Nanobody substitutions at a helix-and-strand surface of a DUF3168 protein

The surface covered by this nanobody (VHH), on a bacterial DUF3168 domain-containing protein, consisted mainly of one face of a helix, the loop after it and the edge of a strand. It offered a mix of hydrophobic side chains, charged groups and exposed backbone. All the structures and changes in binding described here were computed, not measured.

Target sequence: MPTTIIARLSAWLQQEAGGLGLREVRMDGREPAAHPAVVLRLVGSTGNAPLVEQELELRVLAAGARPAELLARLSELTAGIRARISYFCLQQPELRSIRWLETQYPRPAELAGGPVLAASVSRLAMTAIAASAGEVSA

Starting nanobody: EVQLVESGGGLVQTGGSLRLSCTASGSIFSFLAMGWYRQVPGTQYELVAGILSDGDIRYEDSVKGRFTISRDNAKNTLYLQMNSLKPEDTGMYYCAGILGQPSRRSWGQGTQVTVSS

Structure prediction before any mutation:
């Protein structure tokens, strides 16, 4: 399974984090300890070499006390991240396309101690020409 | 389908200037990111300047301070102002972008820039 593109995307977003005001960028695993944050997760991979499609989940997380301000901030963060991911795609010669499948905004959750956690959850499909090196493993 | 057409290339002396234009057949605001690539003969494509949908601008180190990317919303056009040109800037210049829905890379046909010593 080629996981290289999601790892490179995560590293790219970590470099971009300061300009976006992100406190944490994670590639799957533990929930972020600091907000605002981004979590990337590989959902699945399909296709046969040389053309591979990877489906990703992108979660953008923000915490705050005031719901309307929080939702506005989340919308700005999500748009900014989407633009940065698109620029990342321009930089990758092997990446043929990115498709934004949907974005959902789950109901915010209260955290212990009073702040509200809001998220946007986007599904993306990235289509790339896989390198001819290496083999695909289950 | 959004088509991109480049113009403004030509022959110029070292130290000279050129302004490249890229006109879109559809709305330039459909792009989440746009940029200028160049291909120096015998090499791979290089993204030298980009502009993101929120207006953020990026340059490769080799052109920073010399090239300026911009958009004109009224003319539906992306520009690359190239100043202090050097022979190593010689190449075919392409406008490209990533559309929002569905996201696809669109390319222009290219415009030649030649910088003589």
């Amino acid at each position: 399974m080629p996981t290289t593109i999601i790892a490179r995307l995560s590293a790219w977003l970590q470099q971009e984090a300061g300009g976006l005001g992100l406190r944490e960028v994670r590639m799957d695993g533990r929930e972020p300890a600091a907000h605002p944050a981004v979590v990337l997760r590989l959902v699945g991979s399909t296709g046969n070499a040389p053309l591979v499609e990877q489906e990703l989940e992108l979660r953008v997380l923000a915490a705050g006390a005031r719901p309307a301000e929080l939702l506005a901030r989340l919308s700005e963060l999500t748009a900014g991240i989407r633009a940065r991911i698109s620029y990342f795609c321009l930089q990758q010669p092997e990446l043929r396309s990115i498709r934004w499948l949907e974005t959902q905004y789950p109901r915010p959750a209260e955290l212990a101690g009073g702040p509200v956690l809001a998220a946007s959850v986007s599904r993306l499909a990235m289509t790339a020409i896989a390198a001819s090196a290496g083999e695909v493993s289950a | 389908e959004v088509q991109l057409v480049e113009s403004g290339g030509g022959l110029v002396q070292t130290g000279g200037s050129l302004r490249l234009s890229c006109t879109a057949s559809g709305s330039i605001f459909s792009f989440l990111a746009m940029g200028w690539y160049r291909q120096v003969p015998g090499t791979q494509y290089e993204l030298v300047a980009g502009i993101l949908s929120d207006g953020d601008i990026r340059y490769e180190d080799s052109v920073k301070g010399r090239f300026t990317i911009s958009r004109d919303n009224a003319k539906n056009t992306l520009y690359l102002q190239m100043n202090s040109l050097k022979p190593e800037d010689t190449g075919m210049y392409y406008c490209a972008g990533i559309l929002g829905q569905p996201s696809r890379r669109s390319w222009g046909q290219g415009t030649q820039v030649t910088v003589s010593s």

Numbering runs sequentially along each chain and follows no antibody scheme. At the start, the binder's CDR1 and framework lay against the target helix around Ser86, Tyr87 and Leu90. CDR2 met the target's Glu16 and Arg84, while CDR3 reached the loop and strand. Each design was made from the best one so far, called the baseline, and compared with it.

With G97P in the binder, the complex was predicted to be far less stable. Gly97, at the base of CDR3, had only grazed the target's Leu90, and the proline variant could not be placed reliably on the target. Proline restricts the backbone and removes an amide hydrogen, so it may have disturbed the way CDR3 left the framework.

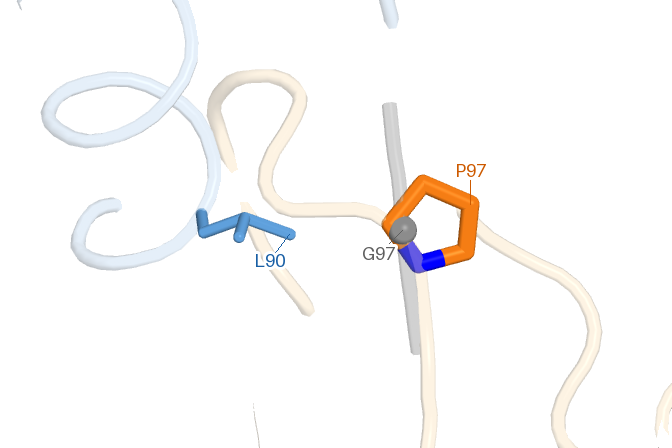
G97P is overlaid on the baseline's pose beside the target's Leu90, with the old side chain in gray, the new one in orange and the target in blue. Here and below, any dashes link polar atoms that lie close in one sampled model; a bond that most other predictions lack is treated as absent in the text.

Between the G35H/D54L/R105N design and the baseline, the better predicted binder was the baseline, by a wide margin. In the binder, Gly35 of CDR1 had brushed the target's Leu90, and Asp54 of CDR2 had formed a salt bridge with the target's Arg84. Arg105 of CDR3 had rested on the target's Leu90 and hydrogen bonded to its backbone at Cys89 and Leu95. No dependable binding mode emerged. Lost polar contacts or crowding by histidine could have been responsible, but the substitutions were not separated.

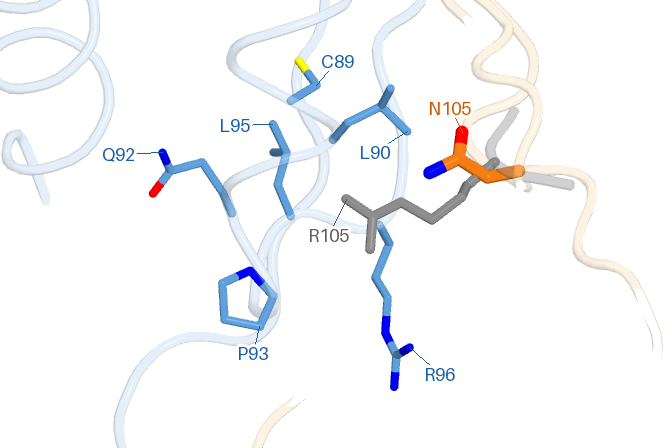
R105N is superimposed on the baseline's pose, near the target's Cys89, Leu90, Gln92 and Leu95.

The L52E design was compared with the baseline, and its modelled binding was judged far worse. Leu52 of CDR2 had nestled against the target's Ala83, Arg84 and Tyr87, whereas the glutamate variant found no convincing fit. Despite the nearby arginine, this spot probably rewarded nonpolar contact and penalized a partly buried charge.

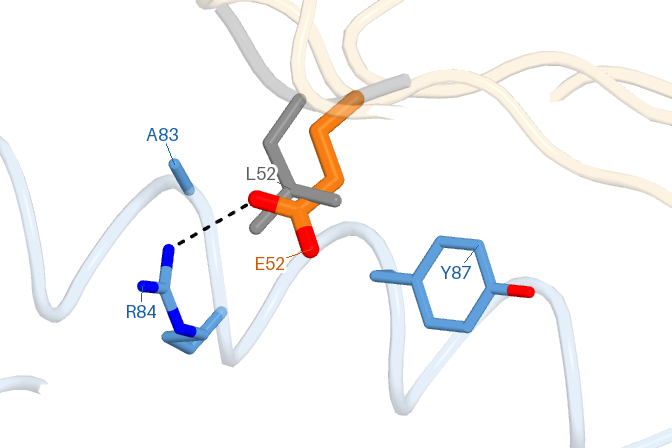
L52E is shown with the target's Ala83, Arg84 and Tyr87.

R58K appeared favorable to predicted binding, and this design became the baseline. Arg58 of CDR2 had paired with the target's Glu16 and lain against its Tyr87, close to the like charge of its Arg84. Lysine kept the salt bridge and the tyrosine contact, and also reached the target's Trp12. Its slimmer side chain may have fitted better beside the aromatic rings.

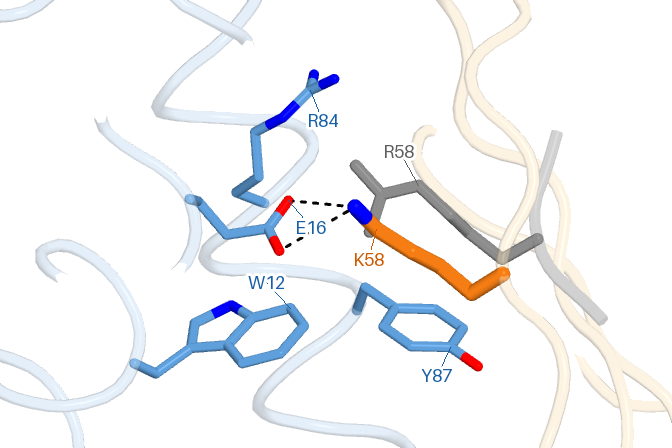
R58K appears among the target's Trp12, Glu16, Arg84 and Tyr87.

Setting D54W/I98F against the baseline gave a large predicted advantage to the baseline. In CDR2, Trp54 exchanged the salt bridge with the target's Arg84 for contact with its Ala79. In CDR3, Ile98 had covered the target's Ser86, Cys89 and Leu90, while Phe98 left Ser86 and extended to the target's Leu95 through Ile98. The whole binder shifted, and CDR1 made new contacts but lost those with the target's Arg82 and Ser86. The bulky rings apparently displaced a better arrangement.

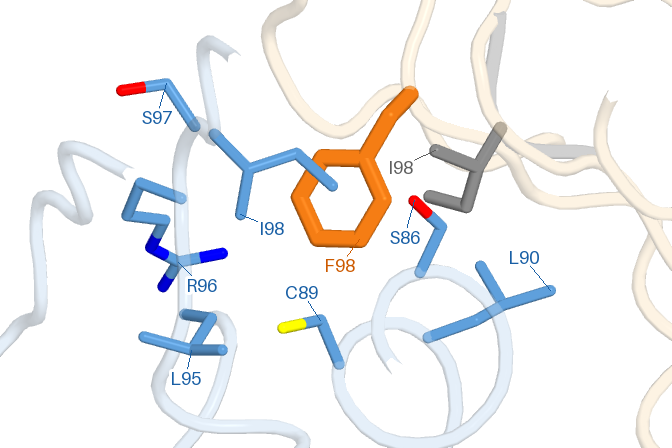
The binder's I98F is drawn with the target's Ser86, Cys89, Leu90 and Leu95 through Ile98.

Once the binder acquired A33G/I98V/S103G, the complex was expected to be much less stable. Ala33 of CDR1 had touched the target's Ser86 and Tyr87, and the binder's Ile98 had rested on the same helix. Ser103 of CDR3 had shared a backbone hydrogen bond with the target's Ile98. With all three side chains trimmed, the binder's position became uncertain, perhaps because too much packing was removed at once.

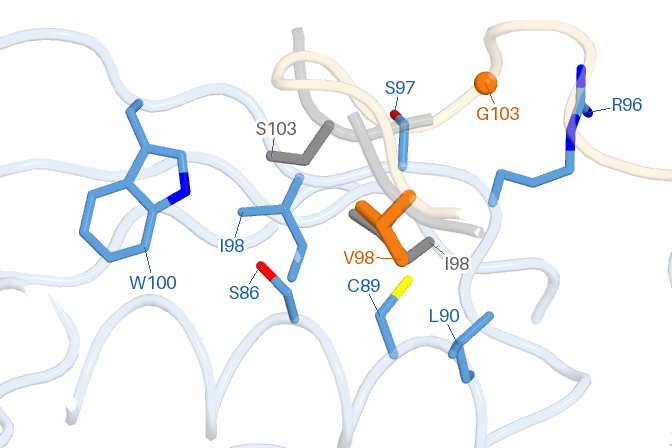
The binder's I98V/S103G is laid over the baseline's pose, beside the target's Ser86, Cys89, Leu90 and Ile98.

Of the A33L design and the baseline, the baseline was computed to bind far better. The small methyl group of the binder's Ala33 had fitted against the target's Ser86 and Tyr87, and with leucine there was no trustworthy model of the complex. The likely reason was a lack of room between CDR1 and the helix.

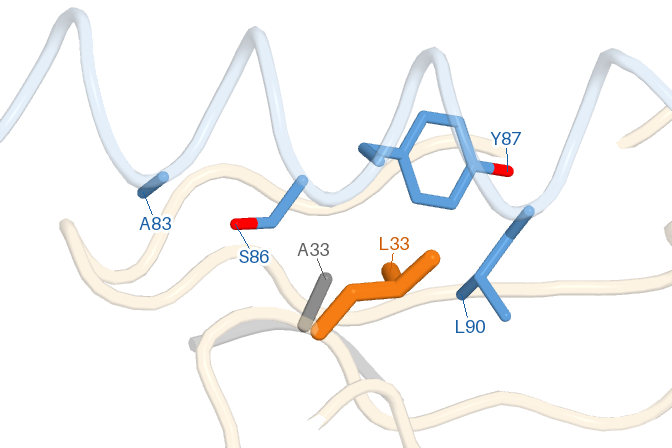
A33L is placed in the baseline's pose, next to the target's Ala83, Ser86, Tyr87 and Leu90.

The P102S/R105K design was assessed next, and its predicted binding was judged better, so both substitutions joined R58K in the baseline. Pro102 of CDR3 had only skimmed the target strand, and serine made no lasting contact. Like the arginine before it, the binder's Lys105 touched the target's Leu90 and hydrogen bonded to its backbone at Cys89, Gln92 and Leu95. It added packing against the target's Cys89 and a backbone-to-backbone hydrogen bond with its Arg96. A compact ammonium group plausibly suited the carbonyls at the helix end, although a more flexible loop without proline could also have helped.

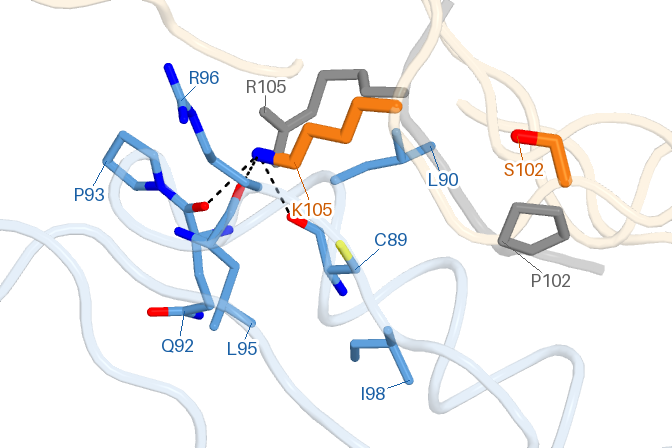
P102S/R105K is shown with the target's Cys89, Leu90, Gln92, Leu95, Arg96 and Ile98.

G100A seemed inconsequential for predicted binding and was not kept. Gly100 of CDR3 had no persistent contact in the baseline. Alanine gained a hydrogen bond from its backbone to the target's Arg82, but the binder's Ser103 lost its backbone bond with the target's Ile98. The two effects may have cancelled.

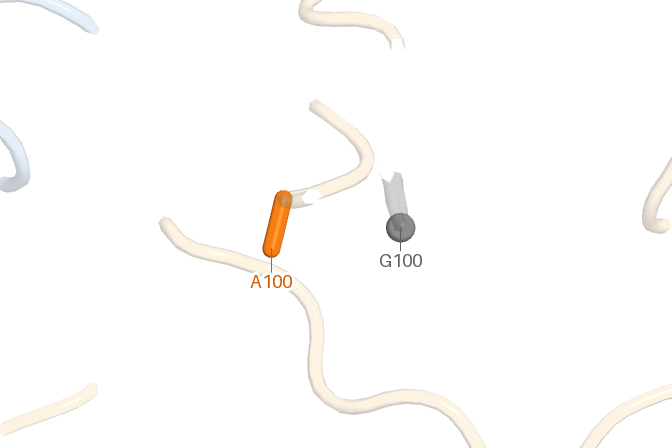
G100A is seen up close, with no target residue near enough to be drawn.

For D54T/I98L/S103L versus the baseline, the prediction went strongly to the baseline. The binder's Thr54 lost the salt bridge with the target's Arg84, and its Leu103 lost both the backbone bond with the target's Ile98 and the contact with its Arg99. The binder's Leu98 kept the helix contacts and even reached the target's Ile98, while the binder's Asp56 no longer sat near the target's like-charged Glu16. The lost interactions presumably outweighed these gains.

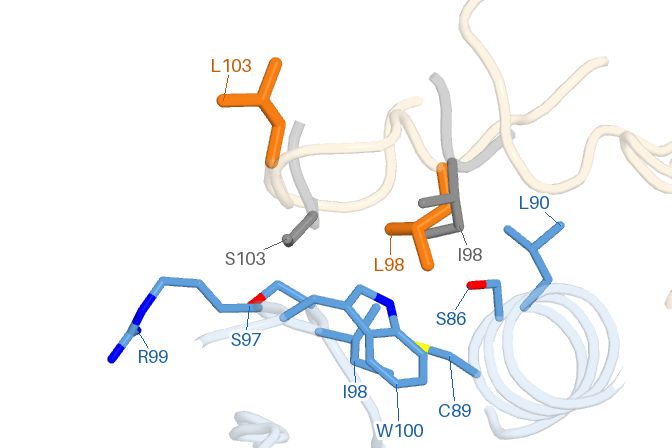
The binder's I98L/S103L appears beside the target's Ser86, Cys89, Leu90 and Ser97 through Trp100.

With L52I/L99T/R104H, the complex was predicted to be about as stable as before, and the baseline stayed. In CDR2, Ile52 met the target's Ala83, Arg84 and Tyr87 just as leucine had, suggesting that a similar aliphatic side chain could serve. In CDR3, position 99 made no sustained contact either way. The binder's His104 loosened the contact that arginine had made with the target's Ser97, while the backbone of the binder's Ser103 gained a hydrogen bond to that residue.

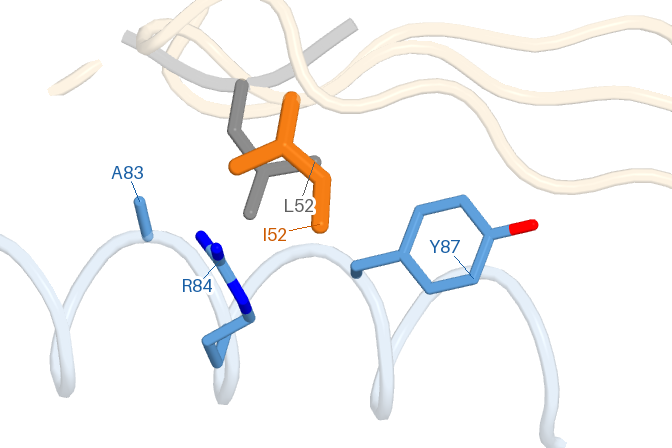
L52I is drawn with the target's Ala83, Arg84 and Tyr87.

Between S53H and the baseline, the better predicted binder was the baseline. Serine and histidine at this CDR2 position both made only glancing contact with the target's Ala83, so the local contacts did not explain the result. Farther away, the binder's Lys105 lost its backbone bond with the target's Arg96, which may have contributed.

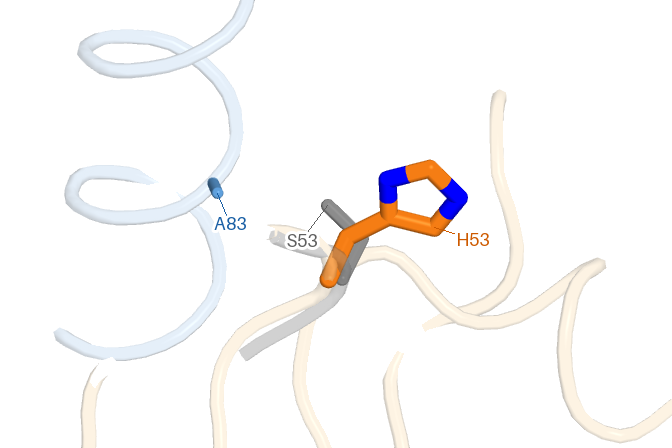
S53H is shown next to the target's Ala83.

The L52F/I98E/K105V design was weighed against the baseline, and its computed binding was far worse. No reliable complex was obtained. The substitutions enlarged the CDR2 side chain facing the target's Ala83, Arg84 and Tyr87, put a charge where CDR3 had covered the target's Cys89 and Leu90, and removed the amine that had bonded to the target backbone. Any of these could have been costly.

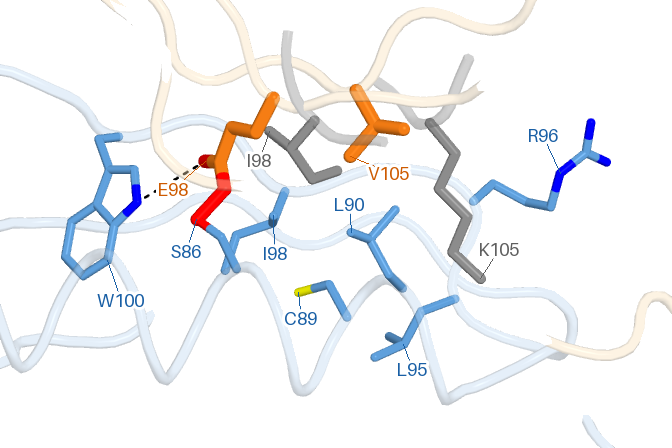
The binder's I98E/K105V is pictured with the target's Ser86, Cys89, Leu90, Leu95 and Arg96.

A33V appeared unfavorable to modelled binding. The binder's Val33 kept alanine's contacts with the target's Ser86 and Tyr87 and also touched its Leu90, so the contacts alone did not account for the decline. Together with the larger penalty for leucine, it suggested a tight space that tolerated added bulk poorly.

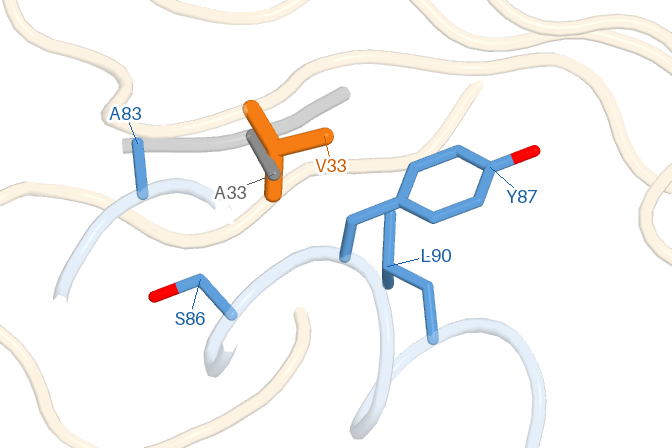
A33V appears alongside the target's Ala83, Ser86, Tyr87 and Leu90.

G97I against the baseline was a predicted tie, and glycine was retained. The binder's Gly97 had lightly touched the target's Leu90, and isoleucine made no consistent contact. Since a large side chain was tolerated here, the earlier loss with proline more likely came from backbone constraints than from size.

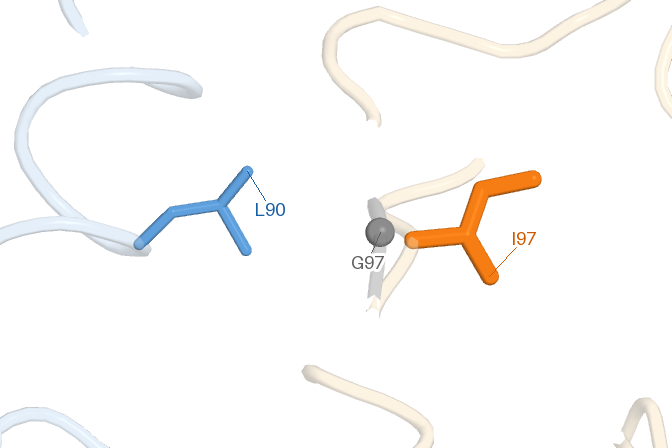
G97I is drawn with the target's Leu90.

When the binder carried L52T/S53T, the complex was expected to be less stable. In CDR2, Thr52 still met the target's Ala83 and Tyr87 but no longer its Arg84, and Thr53 stayed as marginal as serine had been. The backbone bond between the binder's Ser103 and the target's Ile98 also disappeared. The result was consistent with a preference for a larger aliphatic residue at position 52, though neither substitution was tried alone.

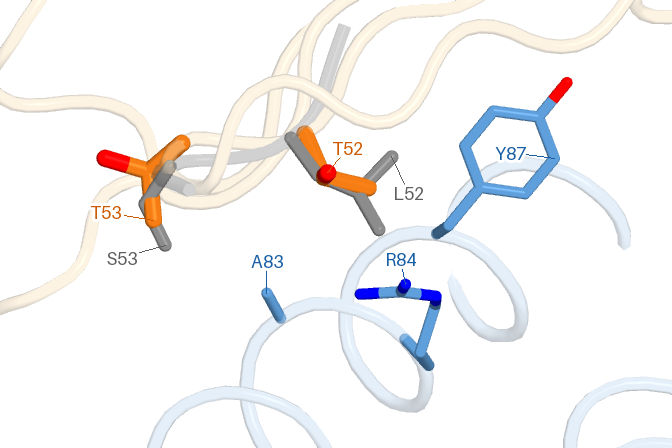
L52T/S53T is shown beside the target's Ala83, Arg84 and Tyr87.

Of K58R/I98A/S103T and the baseline, the baseline was predicted to bind better. The binder's Arg58 gave up the contact with the target's Trp12, and Ala98 of CDR3 no longer reached the target's Cys89. Thr103 of CDR3 kept the strand pairing and added packing and hydrogen bonds at the target's Ser86 and Ile98. Those additions apparently could not offset the smaller residue at 98 and the reversal of the earlier lysine gain.

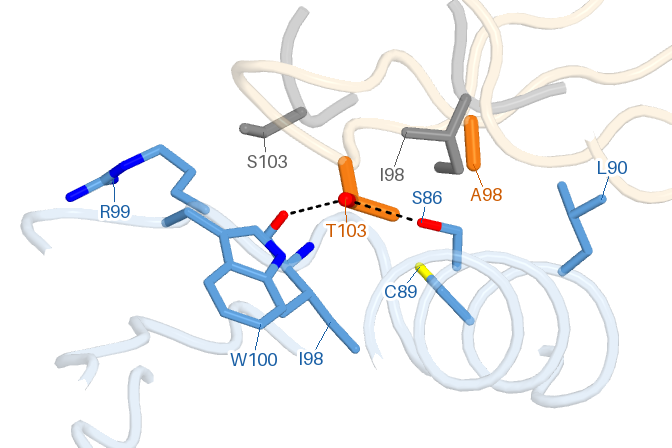
The binder's I98A/S103T is pictured with the target's Ser86, Cys89, Leu90 and Ile98 through Trp100.

The L99T/G100A/S103G design was compared with the baseline, and its predicted binding was judged better, so all three CDR3 substitutions were kept. The binder's Thr99 made no regular contact, and its Ala100 just brushed the target's Arg82. The binder's Gly103 preserved the backbone bond with the target's Ile98 but lost serine's contact with the target's Arg99. These contacts did not explain the gain. G100A alone had been neutral and the other two had appeared only in combinations, so a better overall loop conformation remained just a possibility.

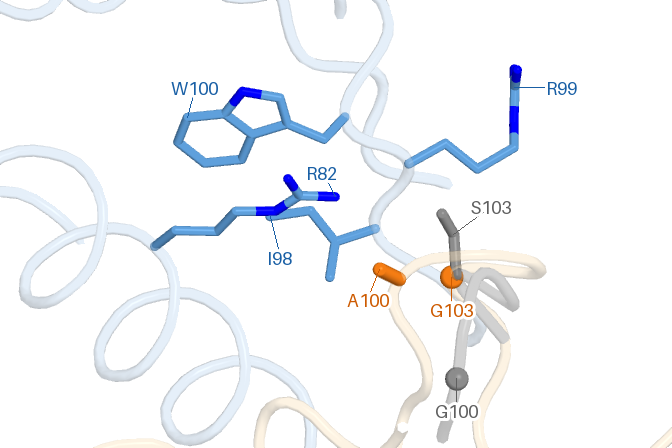
The binder's G100A/S103G appears with the target's Arg82, Ile98, Arg99 and Trp100.

That design was the best overall, carrying R58K/L99T/G100A/P102S/S103G/R105K. It was predicted to bind far better than the starting nanobody, with a confidently modelled interface.

Final sequence: EVQLVESGGGLVQTGGSLRLSCTASGSIFSFLAMGWYRQVPGTQYELVAGILSDGDIKYEDSVKGRFTISRDNAKNTLYLQMNSLKPEDTGMYYCAGITAQSGRKSWGQGTQVTVSS

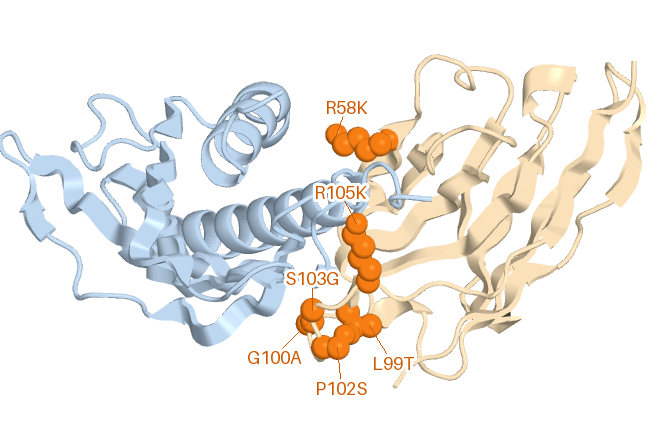
The whole final complex is shown with the target in pale blue, the binder in pale orange and the side chains that differ from the start as orange spheres.

The predictions favored a binder that covered the target helix around Ser86, Tyr87 and Leu90 with closely fitting, mostly nonpolar side chains. In the binder, that meant a small alanine at 33, leucine or isoleucine at 52, and isoleucine at 98, although replacements at 98 were only tried alongside other substitutions. The binder's Leu32, Tyr37 and Leu47 completed this patch and were never varied. Around it, the favored designs held the target's Arg84 with aspartates at 54 and 56, met its Glu16 and Trp12 with lysine at 58, and bonded to the backbone at the helix end with lysine at 105. CDR3 paired with the target strand through its backbone, for which glycine at 103 was enough. The predictions argued against extra bulk at binder position 33, a negative charge at 52, histidine at 53 and proline at 97, and every combination that removed Asp54 fared far worse. Preserving this fit appeared to matter more than adding contacts.